A leucine in a loop, flanked by acidic residues, lay at the centre of the site on the target, a DUF5615 domain-containing protein. The binder was an 86-residue minibinder. All structures and outcomes below were computed, and none was measured in an experiment.

Target sequence: MKFLIDECLHTSLVAVAQAHGHDCFHVNWLGLSGETDWDLMPRIIEEDFTFVTNNARDFRKLYAREDLHAGLVIIVPQVLPALQRDLFSLILQDLAGAQDMVNEVIEVTLDGEEAVLTRHSLPEA

Starting binder: KVVEFGEIKNDKKWERIKKRMKEKGIASDEEMEEIGKRMYSLLQQGYTALEVFEIMAELYKDKISRSEMFRIFQGFYRIYKLLKAQ

Predicted complex (target, then binder):
């Protein structure tokens, strides 16, 4: 897969995706820093990125309106980079063997110290 | 607006997609026209974008990878949507 990491998440997530055999970029490295969410969406869709963000509220709404997309990953907790990497690694382990995330959304939350993964479709089936 | 297949067929973005697929050796111009007609027909029948993608990916699985079919249909569907919104 080809991931794009939102500016709210640490650039070290790129190396995590690469260690799992994926292409990965950060918005800072593509000159997309400071773009509004609605300005960023056309680039995400056109380049077939699987997008990784912390901003669940805004991106759930944006992806609900996209009839076809390459997937969305939401790291919901506001945590330091070390835990961001652990949570993202857990998601990538869950995705092992999958070819893509077409119209899928994976969210990770914390229930105490437990990571909880949820997977659903946007737009809703 | 009702979108005609001829409008998509002659669109510059579709021509670019066909050129790219031909250069990669994935599909000829004739194969791309057949693919375009099938995708158009499925959209006209009321299938969702996801359903069209899954049908096309399965139909061409022995010739075109799932990731390349996604790129083909994503490009086709964007043209279709833009023209329909006019």
């Amino acid at each position: 897969m080809k991931f794009l990491i939102d500016e709210c998440l640490h650039t070290s997530l790129v190396a995590v995706a690469q260690a799992h055999g994926h292409d990965c970029f950060h918005v800072n490295w593509l000159g997309l820093s400071g773009e509004t969410d609605w300005d960023l969406m056309p680039r995400i869709i056109e380049e077939d990125f699987t997008f990784v963000t912390n901003n669940a509220r805004d991106f759930r709404k944006l992806y609900a309106r996209e009839d076809l997309h390459a997937g969305l990953v939401i790291i919901v907790p506001q945590v330091l980079p070390a835990l961001q990497r652990d949570l993202f690694s857990l998601i990538l382990q869950d995705l092992a063997g999958a070819q893509d995330m077409v119209n899928e959304v994976i969210e990770v939350t914390l229930d105490g110290e437990e990571a909880v993964l949820t997977r659903h479709s946007l737009p809703e089936a | 607006k009702v979108v005609e297949f001829g409008e998509i067929k002659n669109d510059k973005k579709w021509e670019r997609i066909k050129k790219r697929m031909k250069e990669k050796g994935i599909a000829s111009d004739e194969e791309m026209e057949e693919i375009g007609k099938r995708m158009y027909s499925l959209l006209q029948q009321g299938y969702t974008a996801l359903e069209v993608f899954e049908i096309m990916a399965e139909l061409y699985k022995d010739k075109i990878s799932r990731s390349e079919m996604f790129r083909i249909f994503q490009g086709f569907y964007r043209i279709y949507k833009l023209l329909k919104a006019q």

That leucine, target L68, met F70, F73 and Q74 on binder helix 5. From the same helix, R66 formed a salt bridge with target D100, while Y77 and K81 engaged target D67. Binder helix 4 set L50 against target N103 and F53 against target V102. Each mutant was built on and compared with the baseline, the best design up to that point.

## Mutant 1: F53H+R71K

F53H+R71K was predicted to be strongly destabilizing for binding. Binder H53 kept the phenylalanine's contact with target V102, and K71 on helix 5, like the arginine, only grazed target D48. A more polar ring may have suited the valine poorly, but neither replacement was tested alone.

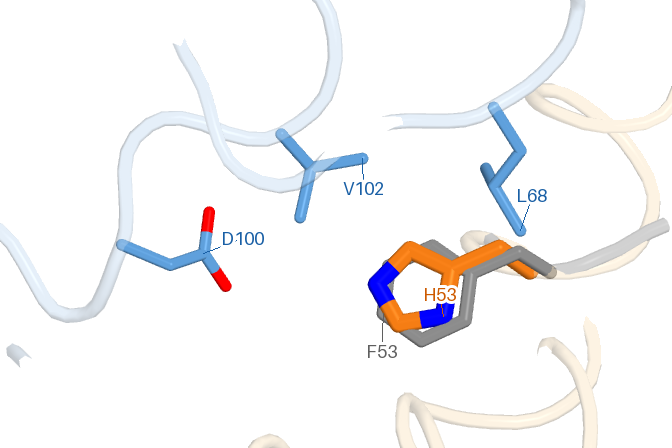
F53H is shown near target L68, D100 and V102, with the old side chain gray, the new one orange and target residues blue. Only one of the repeated predictions is pictured each time, with dashes for its possible hydrogen bonds; a bond that most other predictions lack is treated as absent in the text.

## Mutant 2: D11S+M21K

The binder was changed by D11S+M21K, with essentially no net effect on predicted binding. Binder position 11, in a loop, and position 21, on helix 2, made no lasting contact with the target before or after.

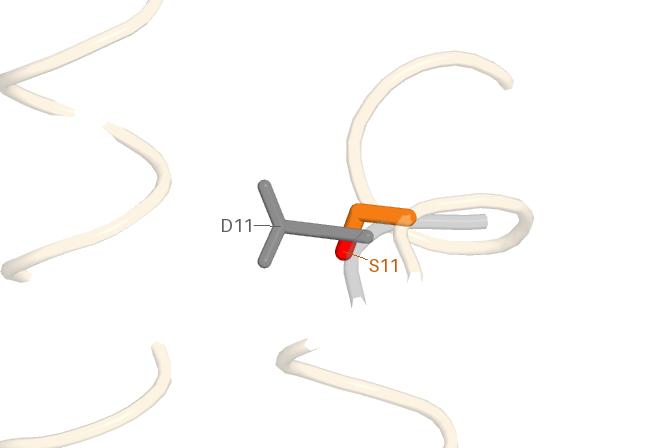
D11S is shown, with no target residue near enough to draw.

## Mutant 3: Y77E+R78P

The computed effect of Y77E+R78P was highly unfavorable for binding. Binder Y77 had lain against target D67 and hydrogen-bonded to it, whereas E77 put a negative charge beside target E66. P78 gave up the arginine's contact with target E46, and binder K81 lost its salt bridge, although new packing appeared on target D67 and L68. Charge repulsion and a proline within helix 5 were both plausible causes.

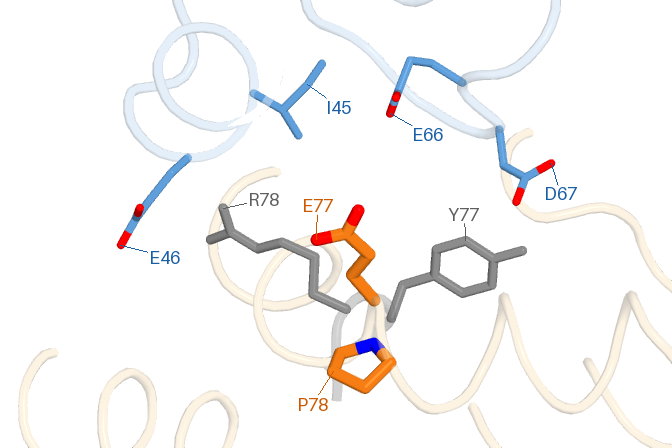
Y77E+R78P is shown with target I45, E46, E66 and D67.

## Mutant 4: R78H

R78H left modelled binding about as it was. The histidine did not maintain the arginine's packing against target E46, suggesting that this contact contributed little.

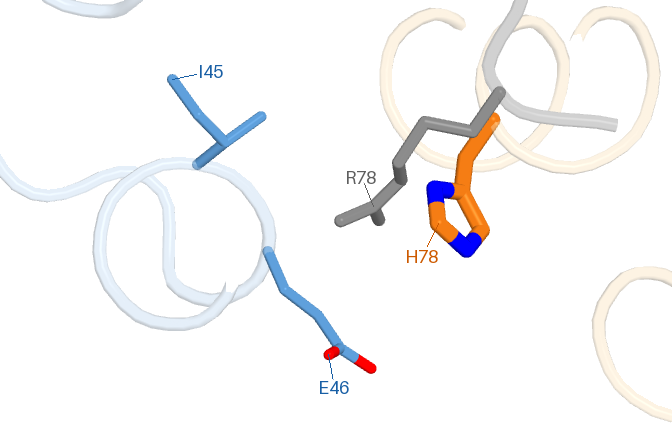
R78H is shown with target I45 and E46.

## Mutant 5: R66I

With R66I, the binder's engagement with the target was expected to be impaired. Isoleucine rested against target Q99 and D100 but could not reproduce the salt bridge to D100, and binder A49 lost contact with target D67. Packing apparently did not make up for the charge pair.

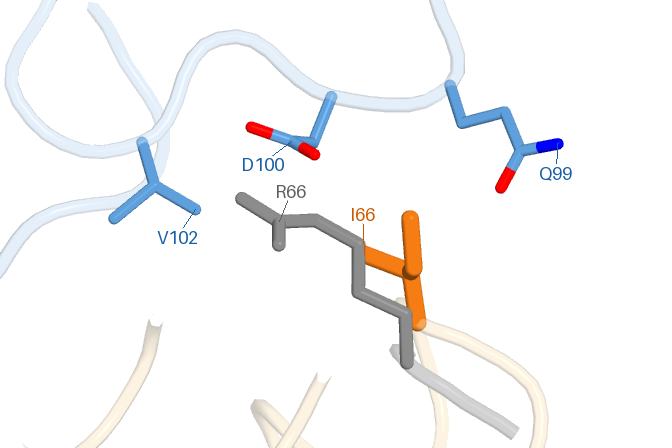
R66I is shown with target Q99, D100 and V102.

## Mutant 6: F53A+F73L

F53A+F73L was computed to destabilize binding severely. In the baseline, binder F53 covered target V102 and F73 met target L68. The mutant could not be placed reliably on the target, possibly because the smaller side chains buried too little of this hydrophobic patch.

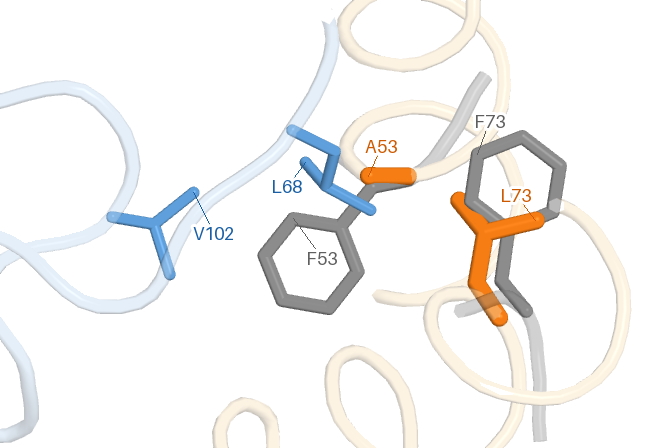
F53A+F73L is shown with target L68 and V102.

## Mutant 7: F70S

F70S brought a large impairment of predicted binding. Binder F70 had nestled among target D48, L68, H69, A70 and V102, and with serine the binding arrangement became uncertain. A small polar side chain presumably could not fill the space left by the ring.

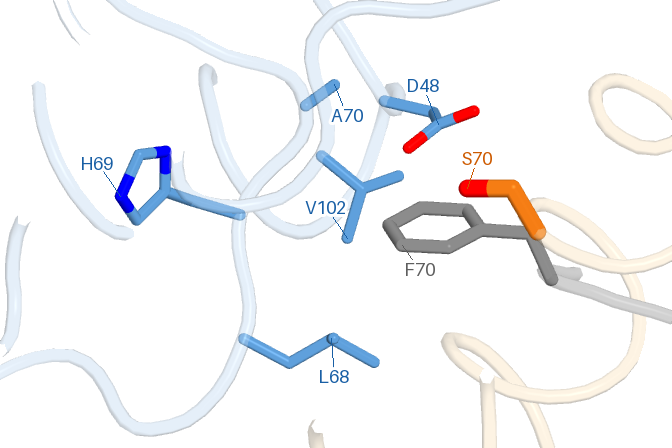
F70S is shown with target D48, L68, H69, A70 and V102.

## Mutant 8: F70N+F73P

The modelled effect of F70N+F73P was very unfavorable for binding. Both binder rings had touched target L68, and no dependable complex emerged without them. Lost hydrophobic packing, distortion of helix 5 by proline, or both could have been responsible.

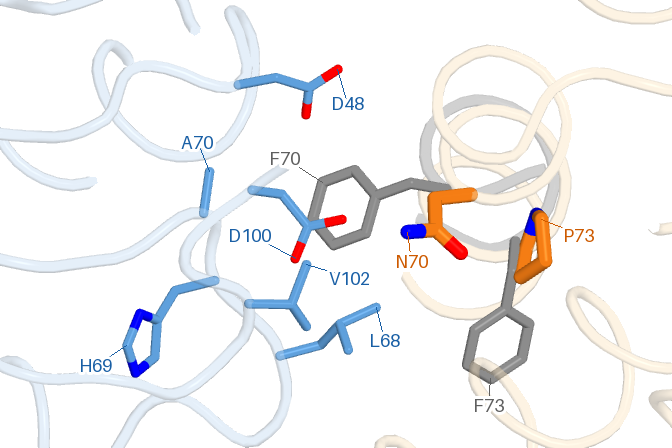
F70N+F73P is overlaid on the baseline's pose, with target D48, L68, H69, A70, D100 and V102.

## Mutant 9: F53Y

F53Y weakened predicted binding. The tyrosine stayed against target V102 and added a hydrogen bond to target D100, while binder Q74 gained contact with target I45. Binder R66, however, stopped packing against D100. These mixed changes did not clearly explain the decline.

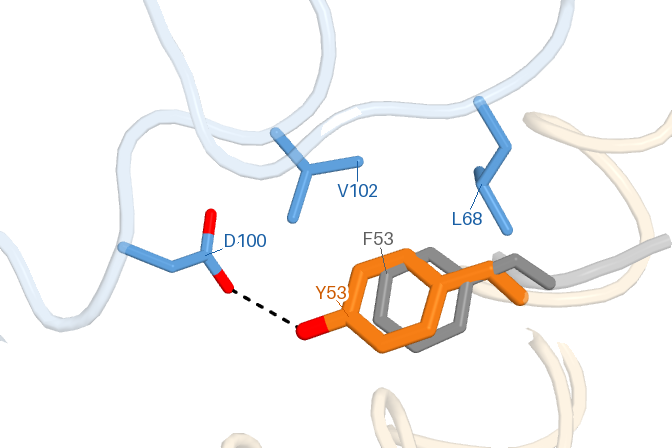
F53Y is shown with target L68, D100 and V102.

## Mutant 10: Q74N

With Q74N, engagement with the target was expected to be enhanced, and this mutant became the baseline. Binder N74 retained the contact with target L68 and added hydrogen bonds to target D48 and the backbone of target I45. Binder R78 also gained a salt bridge with target E66 and a hydrogen bond to the L68 backbone. Shortening the side chain by one methylene apparently positioned its amide better.

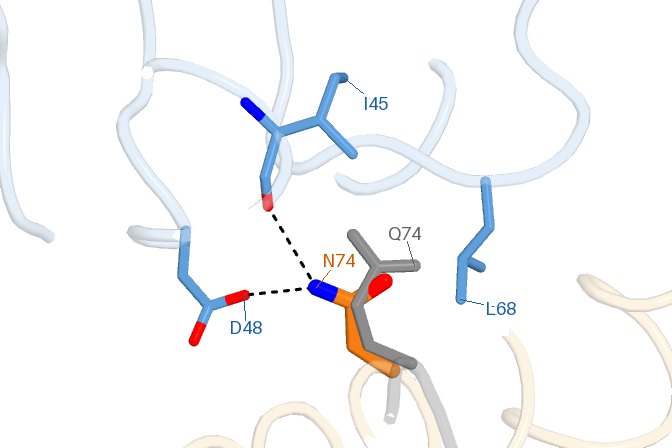
Q74N is shown with target I45, D48 and L68.

## Mutant 11: A49W+Y77N

A49W+Y77N was predicted to be sharply destabilizing for binding. Binder A49 on helix 4 had only brushed target D67 and L68, while Y77 had hydrogen-bonded to D67. The mutant's placement was unresolved. Tryptophan may have crowded the target loop, or asparagine may have fallen short of D67.

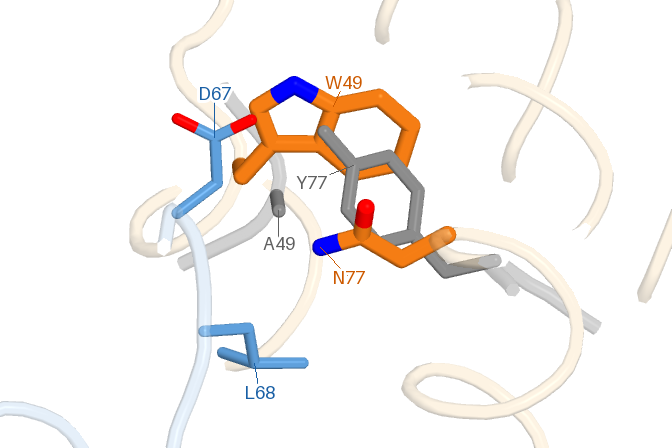
A49W+Y77N is shown with target D67 and L68.

## Mutant 12: F53I+N74F

The binder was changed by F53I+N74F, and a major impairment of computed binding followed. No trustworthy pose was obtained. The side chain of F74 could not supply the hydrogen bonds to target I45 and D48, and I53 may have covered target V102 less well, but their separate costs were unknown.

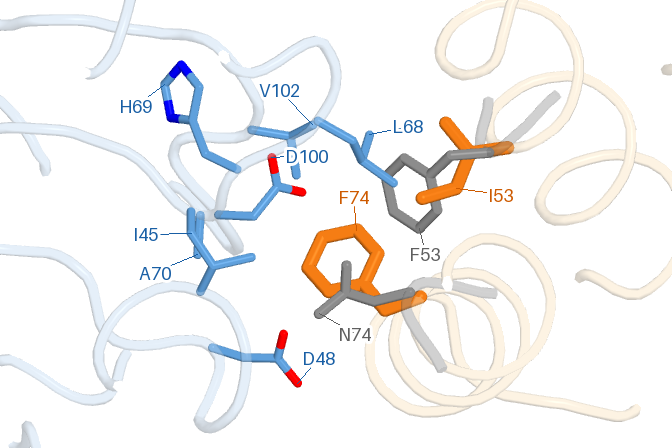
F53I+N74F is shown with target I45, D48, L68, H69, A70, D100 and V102.

## Mutant 13: E15K+R71H

The predicted effect of E15K+R71H was favorable for binding, and both replacements joined Q74N in the baseline. Binder H71 formed a hydrogen bond to target D48, which the arginine had scarcely reached. Position 15 on binder helix 2 had no persistent target contact in either form. The new bond offered the more direct explanation, although added positive charge from E15K might also have suited the acidic site.

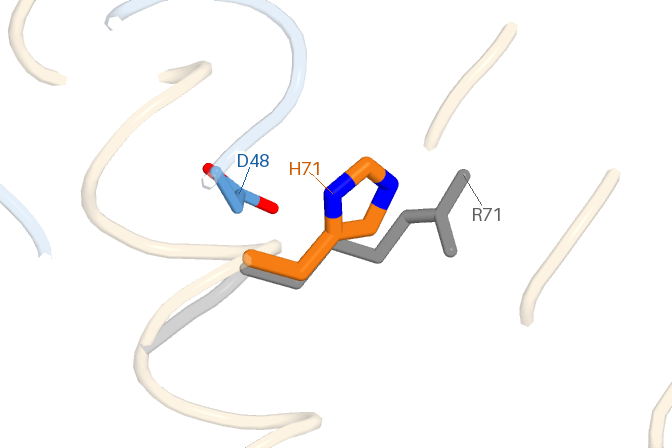
R71H is shown with target D48.

## Mutant 14: L50V

L50V left computed binding essentially unchanged and was not carried forward. Valine on helix 4 met target N103 as leucine had, and binder A49 settled against target L68. Either aliphatic side chain appeared sufficient.

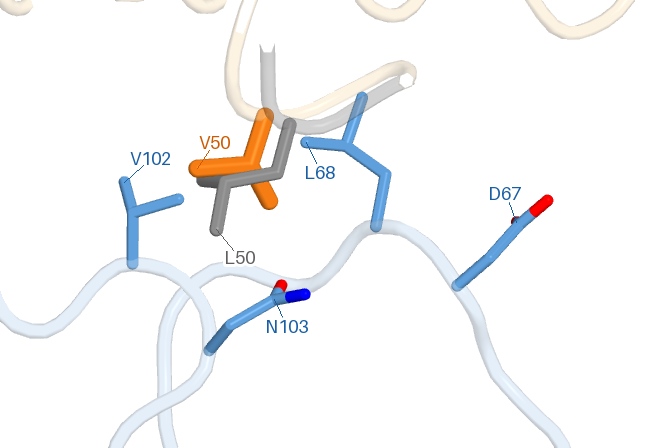
L50V is shown with target D67, L68, V102 and N103.

## Mutant 15: S41A+F53Y

With S41A+F53Y, engagement was expected to be enhanced, and both replacements entered the baseline. Binder Y53 kept the contact with target V102 and both packed against and hydrogen-bonded to target D100. Binder R66 again lost its packing on D100, while A49 gained contact with target L68. Position 41 on binder helix 3 stayed outside the interface.

F53Y alone had lowered predicted binding in mutant 9, despite similar contacts. The reversal could have reflected S41A or the replacements adopted in between, and the contacts did not settle which.

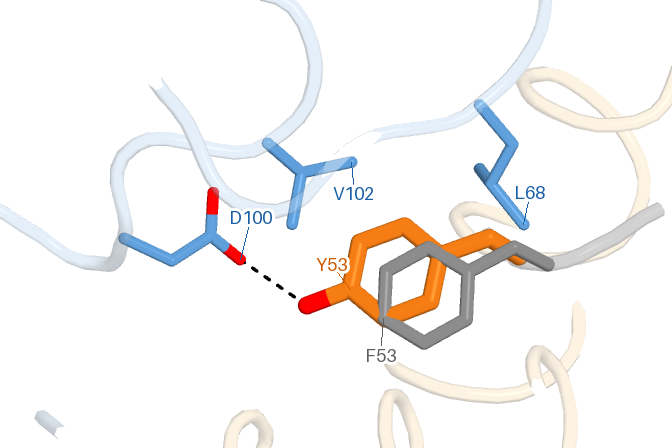
F53Y is shown with target L68, D100 and V102.

## Mutant 16: V2I+E68D

V2I+E68D was predicted to be roughly neutral for binding and was not retained. Both replacements were conservative, and neither binder position 2, in a loop, nor binder position 68, on helix 5, consistently touched the target.

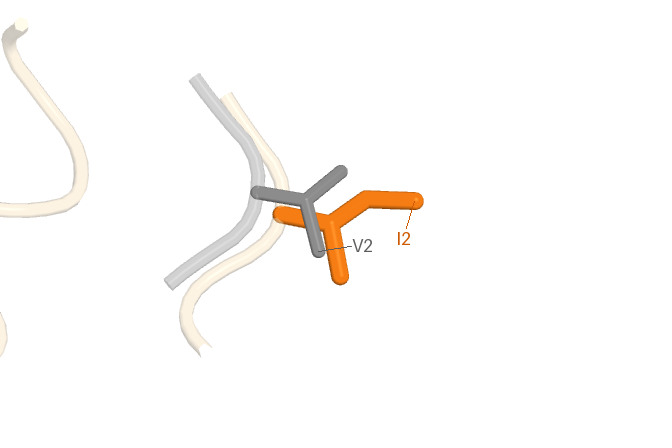
V2I is shown, with no target residue near enough to draw.

## The final design

The best design was mutant 15, which carried E15K+S41A+F53Y+R71H+Q74N relative to the start. Its predicted binding was far better than the starting binder's, and its interface was modelled with confidence.

Final binder: KVVEFGEIKNDKKWKRIKKRMKEKGIASDEEMEEIGKRMYALLQQGYTALEVYEIMAELYKDKISRSEMFHIFNGFYRIYKLLKAQ

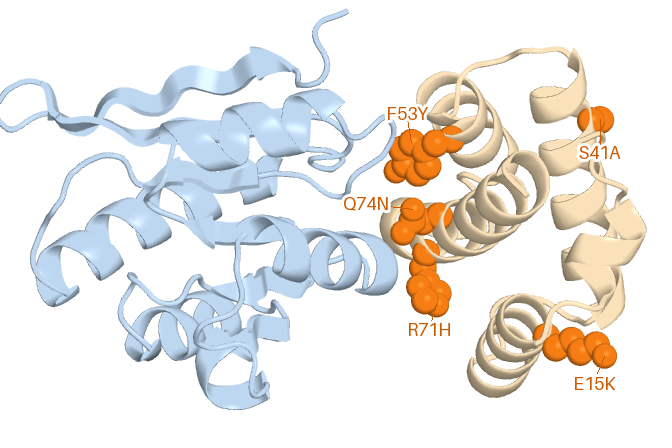
The whole final complex is shown with the target pale blue, the binder pale orange and side chains that differ from the start as orange spheres.

## What the target wanted from a binder

The predictions favored an aromatic core over target L68 and V102, supplied by binder positions 53, 70 and 73. The evidence was clearest for F70, since F73 was replaced only alongside other residues. Position 53 accepted phenylalanine or, depending on the surrounding sequence, tyrosine.

Around this core, the predictions favored hydrogen-bond donors and positive charges facing the target's acidic rim. Binder N74 outperformed glutamine beside target I45 and D48, and H71, adopted together with K15, also bonded to D48. Binder R66 paired with target D100, Y77 and K81 with target D67, and R78 with target E66. R78 had tolerated histidine before that pairing formed, and position 50 accepted leucine or valine.

The predictions argued against small or strongly polar side chains in the core and against removing the charge at binder position 66. On the less direct evidence of paired replacements, they also disfavored proline in helix 5, an acidic or short side chain at position 77, and bulky aromatics at positions 49 and 74.